The target is an MPN domain-containing protein from Gammaproteobacteria.

Target sequence: MQYHDYEVFALLLLDTQHRVIAFRELFRGTLDSASVYPREVVKTALERNAAAVLLIHNHPSRNPEPSRADRELTIKLKDALNMVGTRTLDHIVVACEGCVSLAELGYL

Starting nanobody, numbered sequentially along the chain: QWQLVESGGGLVQAGGSLRLSCTASGRTFKVHFTGWYRQTAGNEREWVAFISNVGVTDYADSVKGRFTISRDNAKNTVYLQMNSLKPEDTAVYYCARIIIRLGPLTIEQYWGQGTPVTVSS

Predicted starting complex, target first:
């Protein structure tokens, strides 16, 4: 398995029947969560007419524990998406050691 | 060699209960989601319920309060407990699983063969 040396942020876009519309990588880089712009996330959801999304984010060289920045970004994106009628089902942080659900941890 | 196998369907009277199972065989994956869908002849598959590998759930309005989705990760199995069944719940029930793979970051989707449920009045 090959790991990125940078973070990737992606959306899994779902319709009202939880069928997959698209899987879109939106951001990658060495920058923190400040590089994930709510405007671009909302634009992507609207262009595809998504009823729901799953937010997916990798940690390239560490365990999947969400940072404070990850948690703050999640709330910001959830609120922005909700204003346009798109539900955020979860935010999954993925690393080589495993994955973590922010919804399960109570941060969503 | 990845397979999803549904079981637990059958004939039941209105008001009764059934428990469906969806068991995956083969490799386990870090991030996956399982959905139950149902289909009557001549119609599209209708979403019923959703669960992630960590227990986040969602339900279609038509089954909320009557159906409960759950998981047993040790058995790689997802269950759908169907209570207070109505004739309109009659359908072939399918499970589907979405798997997120690392390196590269991609998704795959798999479907079971379906299990028929008939609810008589």
């Amino acid at each position: 398995m090959q790991y990125h040396d940078y973070e990737v942020f992606a959306l899994l876009l779902l319709d009202t029947q939880h069928r997959v519309i698209a899987f879109r990588e939106l951001f990658r880089g060495t920058l923190d969560s400040a590089s994930v712009y709510p405007r671009e996330v909302v634009k992507t959801a609207l262009e595809r007419n998504a009823a729901a999304v799953l937010l997916i984010h990798n940690h390239p060289s560490r365990n999947p524990e969400p940072s404070r920045a990850d948690r703050e970004l999640t709330i910001k994106l959830k609120d922005a998406l909700n204003m346009v009628g798109t539900r955020t089902l979860d935010h999954i942080v993925v690393a080589c050691e495993g994955c973590v659900s922010l919804a399960e941890l109570g941060y969503l | 060699q990845w397979q999803l196998v549904e079981s637990g369907g059958g004939l039941v009277q209105a008001g009764g209960s059934l428990r469906l199972s969806c068991t995956a065989s083969g490799r386990t994956f870090k991030v996956h989601f399982t959905g139950w869908y149902r289909q009557t002849a001549g119609n599209e598959r209708e979403w019923v319920a959703f669960i992630s590998n960590v227990g986040v759930t969602d339900y279609a309005d038509s089954v909320k309060g009557r159906f409960t989705i759950s998981r047993d990760n040790a058995k790689n199995t997802v269950y759908l407990q169907m209570n207070s069944l109505k004739p309109e719940d009659t359908a072939v029930y399918y499970c589907a699983r979405i798997i997120i793979r690392l390196g590269p970051l991609t998704i795959e989707q798999y479907w079971g063969q379906g299990t028929p449920v008939t609810v008589s009045s």

All structures and binding effects here are computed rather than measured, and could be mistaken.

The first variant carries D58->N in the nanobody's CDR2, and the predicted change in binding is a large decrease. D58 hydrogen-bonds to target H18 and forms a salt bridge with target R87. Asparagine has nearly the same shape but no charge, and with it the binder cannot be placed reliably on the target. This suggests that the negative charge helps anchor the starting design, which is kept.

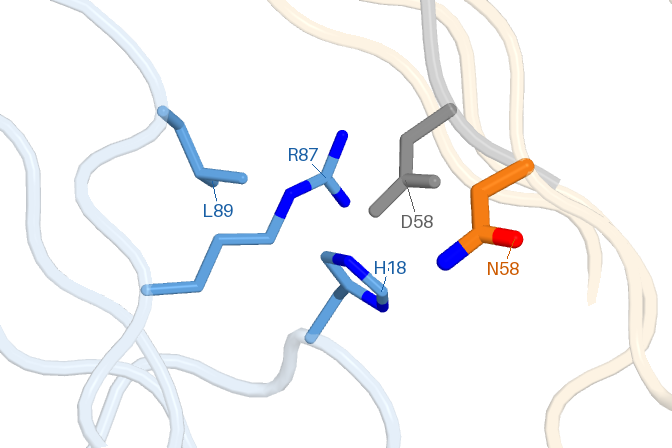
D58->N, with the old side chain in gray, the new one in orange, and target H18, R87 and L89 in blue. Dashes in these pictures mark polar contacts in a single prediction; the description keeps to bonds found in a majority of the models.

Following F33->V in CDR1, the modelled complex shows essentially unchanged binding. The phenylalanine ring lies against target L12, L54 and I92, all hydrophobic strand residues, whereas the smaller valine only grazes L54. Binder L102 meanwhile picks up target I56 and N58, and binder L105 reaches target E25, so CDR3 may be making up the difference. The mutation is not carried forward.

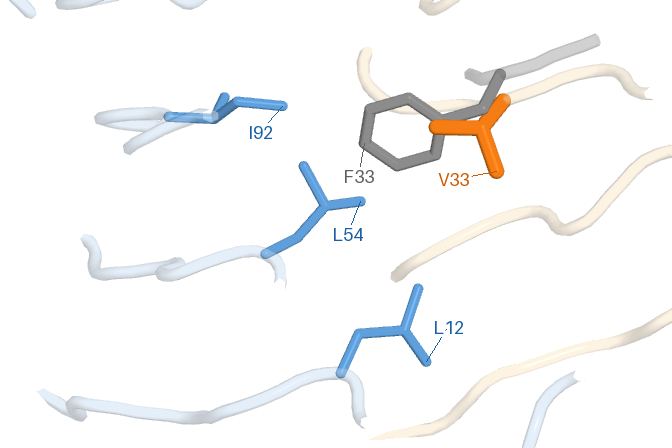
F33->V beside target L12, L54 and I92.

Next come F50->T and D58->K together in CDR2, and their predicted consequence for complex formation is a large loss. Threonine removes a ring that rests on target H18 and L89, while lysine puts a positive charge where aspartate paired with target R87. No dependable binding arrangement emerges. Lost packing and charge repulsion are both plausible causes, and this variant cannot separate them.

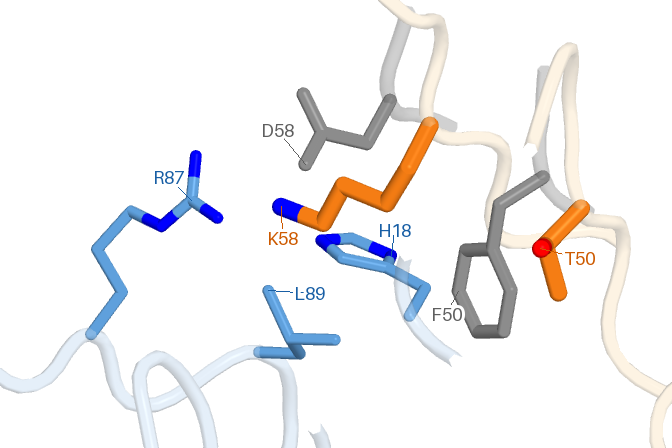
F50->T and D58->K with target H18, R87 and L89.

For Q109->D in CDR3, the computed change in binding is an increase. Glutamine only brushes target V20, but aspartate forms a salt bridge with target R19, a likely source of the gain. The binder also shifts. Its K30 exchanges hydrogen bonds to the backbone of target A95 and C96 for contact with C99, and its V31 leaves target V94. Binder F33 reaches target L89, and binder Y37 bonds to the backbone of target Q17. This becomes the best design so far.

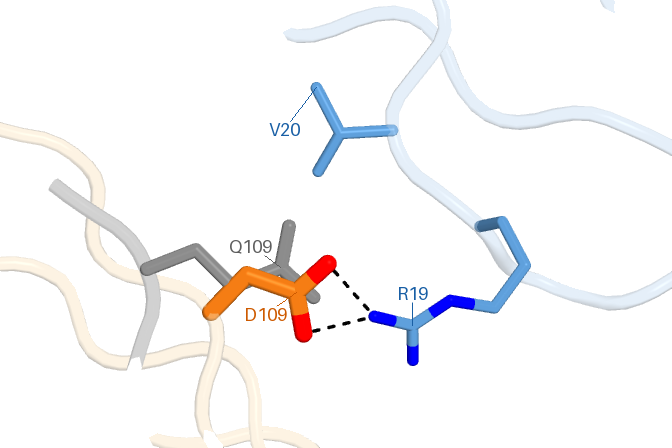
Q109->D near target R19 and V20.

Following K30->R in CDR1 and L105->V in CDR3, the complex shows improved predicted binding. Neither position changes partners. Like the lysine in the shifted binder, R30 lies against target C99, hydrogen-bonds to its backbone and pairs with target E104. V105 keeps the leucine's contacts with target F23 and I56. The additions are elsewhere, between binder F33 and target L14 and between binder L102 and target I92. The surfaces may fit more closely, though neither mutation can be credited alone. Both are carried forward.

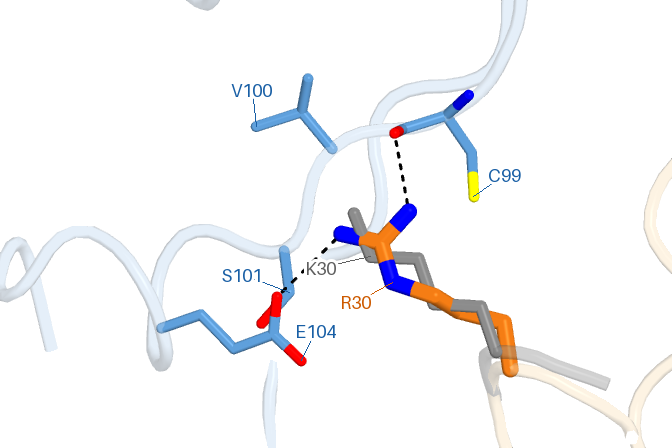
K30->R alongside target C99, V100, S101 and E104.

V54->L lengthens a CDR2 side chain, and its expected consequence for complex formation is a large loss. Valine sits against the target's helical residues A103 and E104. Leucine instead meets target I92, C99 and S101, and the binder moves. Its R30 loses the E104 salt bridge and trades the C99 backbone bond for one to target A95. New contacts from binder V56 to target D90 and from binder D58 to target H18 do not compensate. Leucine seems too bulky for the previous arrangement, and V54 stays.

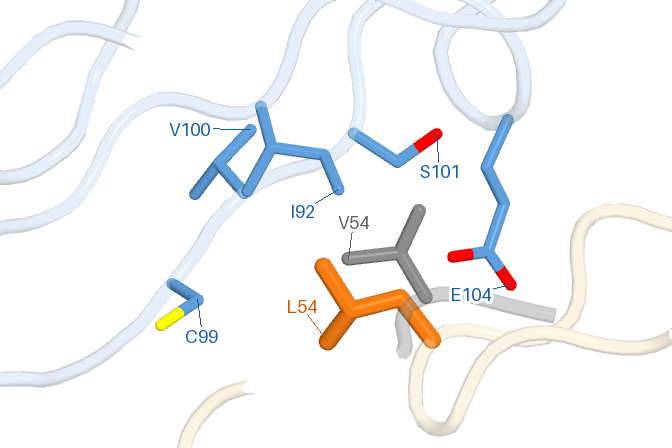
V54->L, with the old binder laid onto the new pose, near target I92, C99, S101 and E104.

For I107->W in CDR3, the predicted change in binding is negligible. Isoleucine contacts target L12, and tryptophan spreads further, over V20 and F23. However, binder F33, I100 and L102 lose their respective contacts with target L14, L12 and I92. What the large ring gains may be offset by what its neighbours give up, and the best design so far keeps I107.

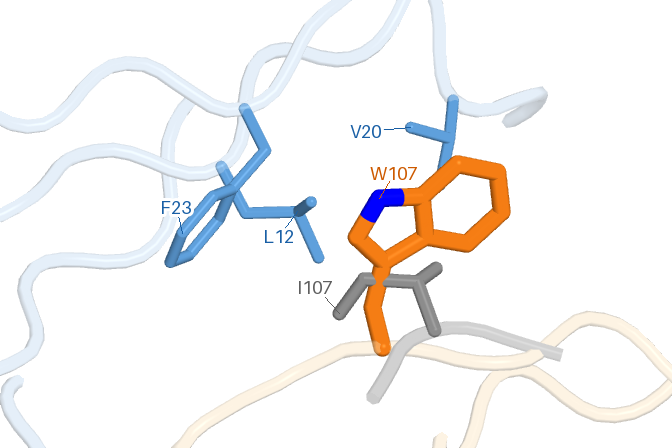
I107->W with target L12, V20 and F23.

Following I107->A at the same position, the modelled complex shows impaired binding. Alanine still touches target L12, but binder I100 no longer does, and binder F33 loses target L14 and L89. Given that tryptophan is tolerated, the site appears to accept extra bulk more readily than a methyl group, which buries little surface. Alanine is not adopted.

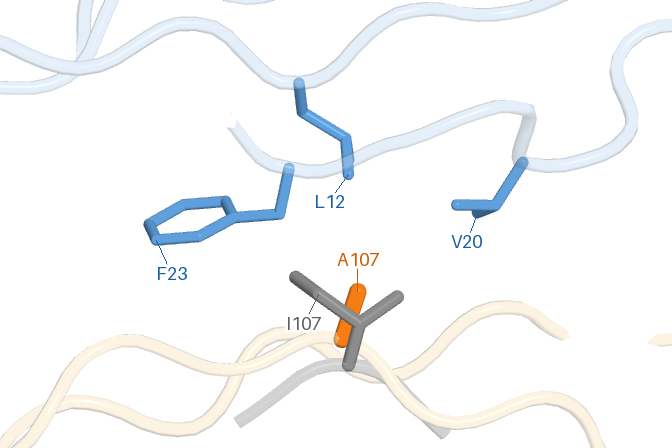
I107->A with target L12, V20 and F23.

Back in CDR2, the predicted consequence of N53->R for complex formation is a large loss. Asparagine hydrogen-bonds to D90 in a target loop. Arginine might look like a natural partner for that aspartate, yet the variant has no convincing placement on the target, leaving no new contacts to inspect. Perhaps the long side chain cannot fit where a short amide does. N53 is retained.

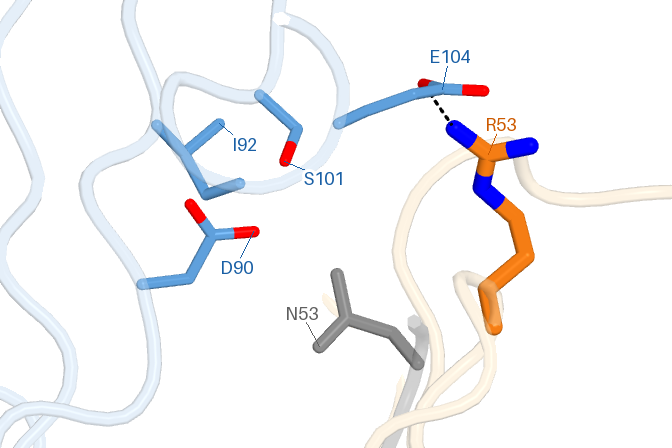
N53->R near target D90, I92, S101 and E104.

The computed change in binding for L102->F in CDR3 is close to none. Phenylalanine covers the same target residues as leucine, I92, V94 and C99, while binder F33 slips away from target L14. This hydrophobic patch seems about equally satisfied by a branched or an aromatic side chain, and leucine stays.

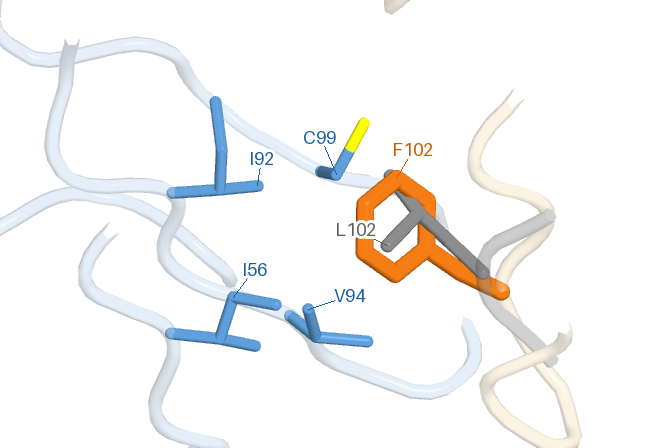
L102->F among target I56, I92, V94 and C99.

Following I100->W and D109->W, both in CDR3, the complex shows severely impaired predicted binding. Position 100 moves from target L12 and L54 to I56, I92 and C99, and position 109 exchanges its salt bridge with target R19 for nonpolar contact with V20. The binder shifts, gaining a hydrogen bond from its N53 to target S101, while its F33 leaves target L14 and L89 and its R30 no longer rests against target C99. The missing charge pair, the added bulk or both could be responsible. Neither mutation is kept.

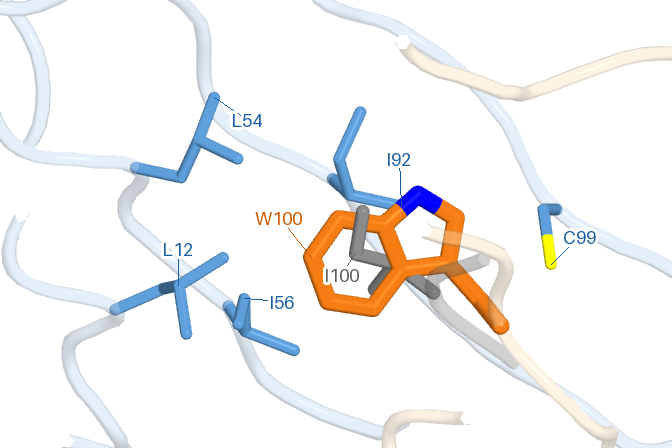
I100->W, with the old binder laid onto the new pose, among target L12, L54, I56, I92 and C99.

A96->E alters the start of CDR3, and its modelled consequence for complex formation is a large loss. Alanine lies just within reach of target R19, but glutamate finds no stable partner on the target. Instead, R19 loses both its salt bridge with binder D109 and its contact with binder W111. A larger, acidic side chain probably disturbs the arrangement already holding this arginine, so a nearby opposite charge is no guarantee of a new salt bridge. A96 remains.

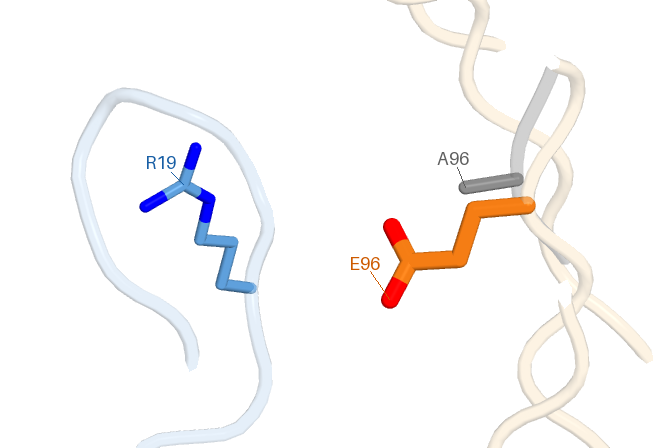
A96->E next to target R19.

For R30->K in CDR1 combined with N53->S in CDR2, the predicted change in binding is a decrease. Lysine preserves the interactions with target C99 but lacks the E104 salt bridge, and the shorter serine gives up the hydrogen bond to target D90. Binder V54 and L102 also lose target A103 and I92, respectively. Lysine does reach E104 in an earlier design, so its behaviour seems to depend on its surroundings. The decrease cannot be assigned to either mutation, and both are dropped.

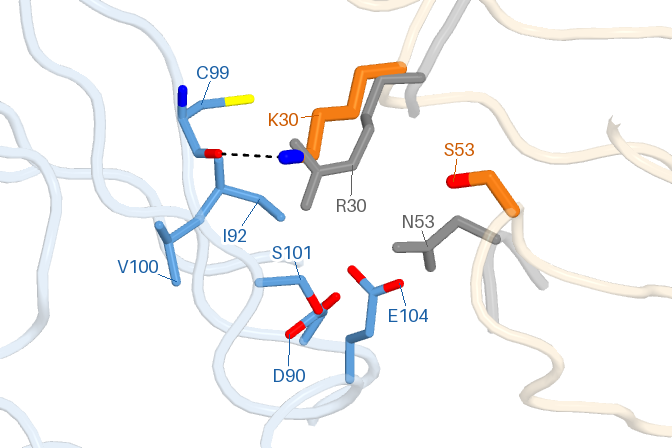
R30->K and N53->S with target D90, I92, C99 and E104.

Following F33->E in CDR1, the modelled complex shows greatly impaired binding. In the best design so far, the ring nestles against target L14, L54 and L89, whereas glutamate only skims L54. Binder N53 loses its bond to target D90, and binder I100 loses target L12 and L54. Valine makes similarly little contact without penalty, albeit in the starting design, so the likelier problem is the cost of burying a charge among leucines. F33 is kept.

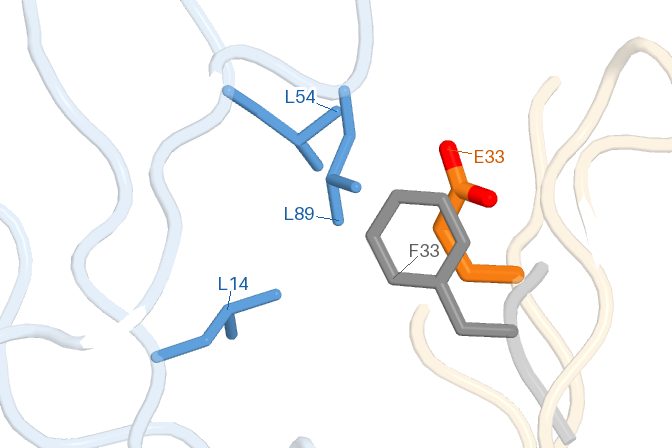
F33->E facing target L14, L54 and L89.

With I107->Y in CDR3, the expected consequence for complex formation is no real difference. Like tryptophan, tyrosine extends from target L12 to V20 and F23, and again binder F33, I100 and L102 let go of target L14, L12 and I92. The repeated pattern supports the idea that a ring here redistributes packing without improving it overall. Isoleucine stays.

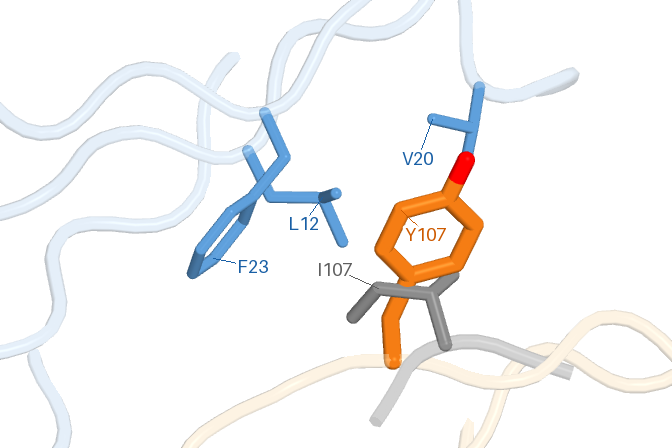
I107->Y beside target L12, V20 and F23.

For I100->M in CDR3, the predicted change in binding is an increase. Isoleucine contacts target L12 and L54, while methionine reaches I56 and I92. Nearby, binder L102 trades target I92 for G98, binder V105 trades target I56 for V94, and binder F33 loses target L14. These exchanges do not clearly explain the gain, although a flexible, unbranched side chain may settle more easily onto the hydrophobic strands. The mutation is carried forward.

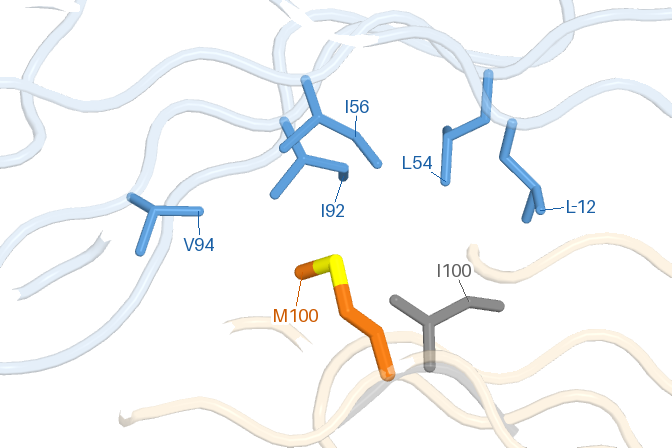
I100->M among target L12, L54, I56, I92 and V94.

The best design overall combines K30->R, I100->M, L105->V and Q109->D. It is predicted to bind far better than the starting nanobody, and its interface is modelled with confidence.

Final sequence: QWQLVESGGGLVQAGGSLRLSCTASGRTFRVHFTGWYRQTAGNEREWVAFISNVGVTDYADSVKGRFTISRDNAKNTVYLQMNSLKPEDTAVYYCARIIMRLGPVTIEDYWGQGTPVTVSS

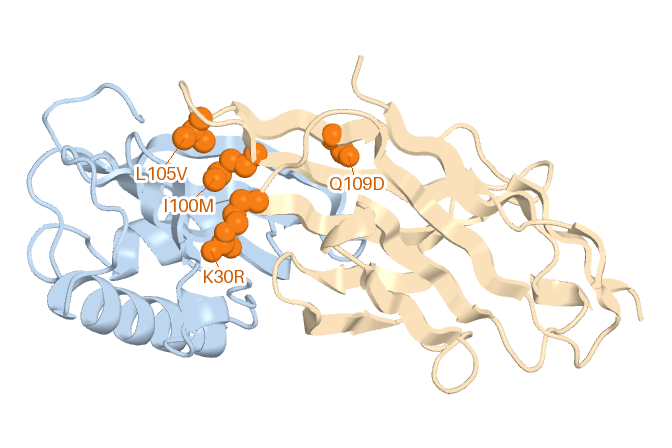
The final complex, with the target in pale blue, the binder in pale orange, and side chains that differ from the start as orange spheres.

Against this target, the predictions favor a binder that covers the hydrophobic strands with nonpolar side chains. Binder V31, F33, I98, M100, L102, V105 and I107 together span target L12, V20, F23, L54, I56, I92 and V94, while binder Y37, W47 and F50 hold the stretch from target Q17 to R19. Methionine is preferred to isoleucine at binder position 100. Position 107 needs more bulk than alanine, but the aromatic rings tried there and at 102 bring no predicted advantage.

Around this core, the predictions favor well-placed polar partners: aspartate at binder position 109 for target R19, asparagine at 53 for target D90, and a positive side chain at 30 for target E104, with arginine supported only in combination with V105. Binder D58 is also worth keeping, since neutralizing it is very costly in the starting design, although it is not among the final contacts. The changes to avoid in the binder are a negative charge at 33 or 96, arginine at 53, and leucine in place of the compact valine at 54.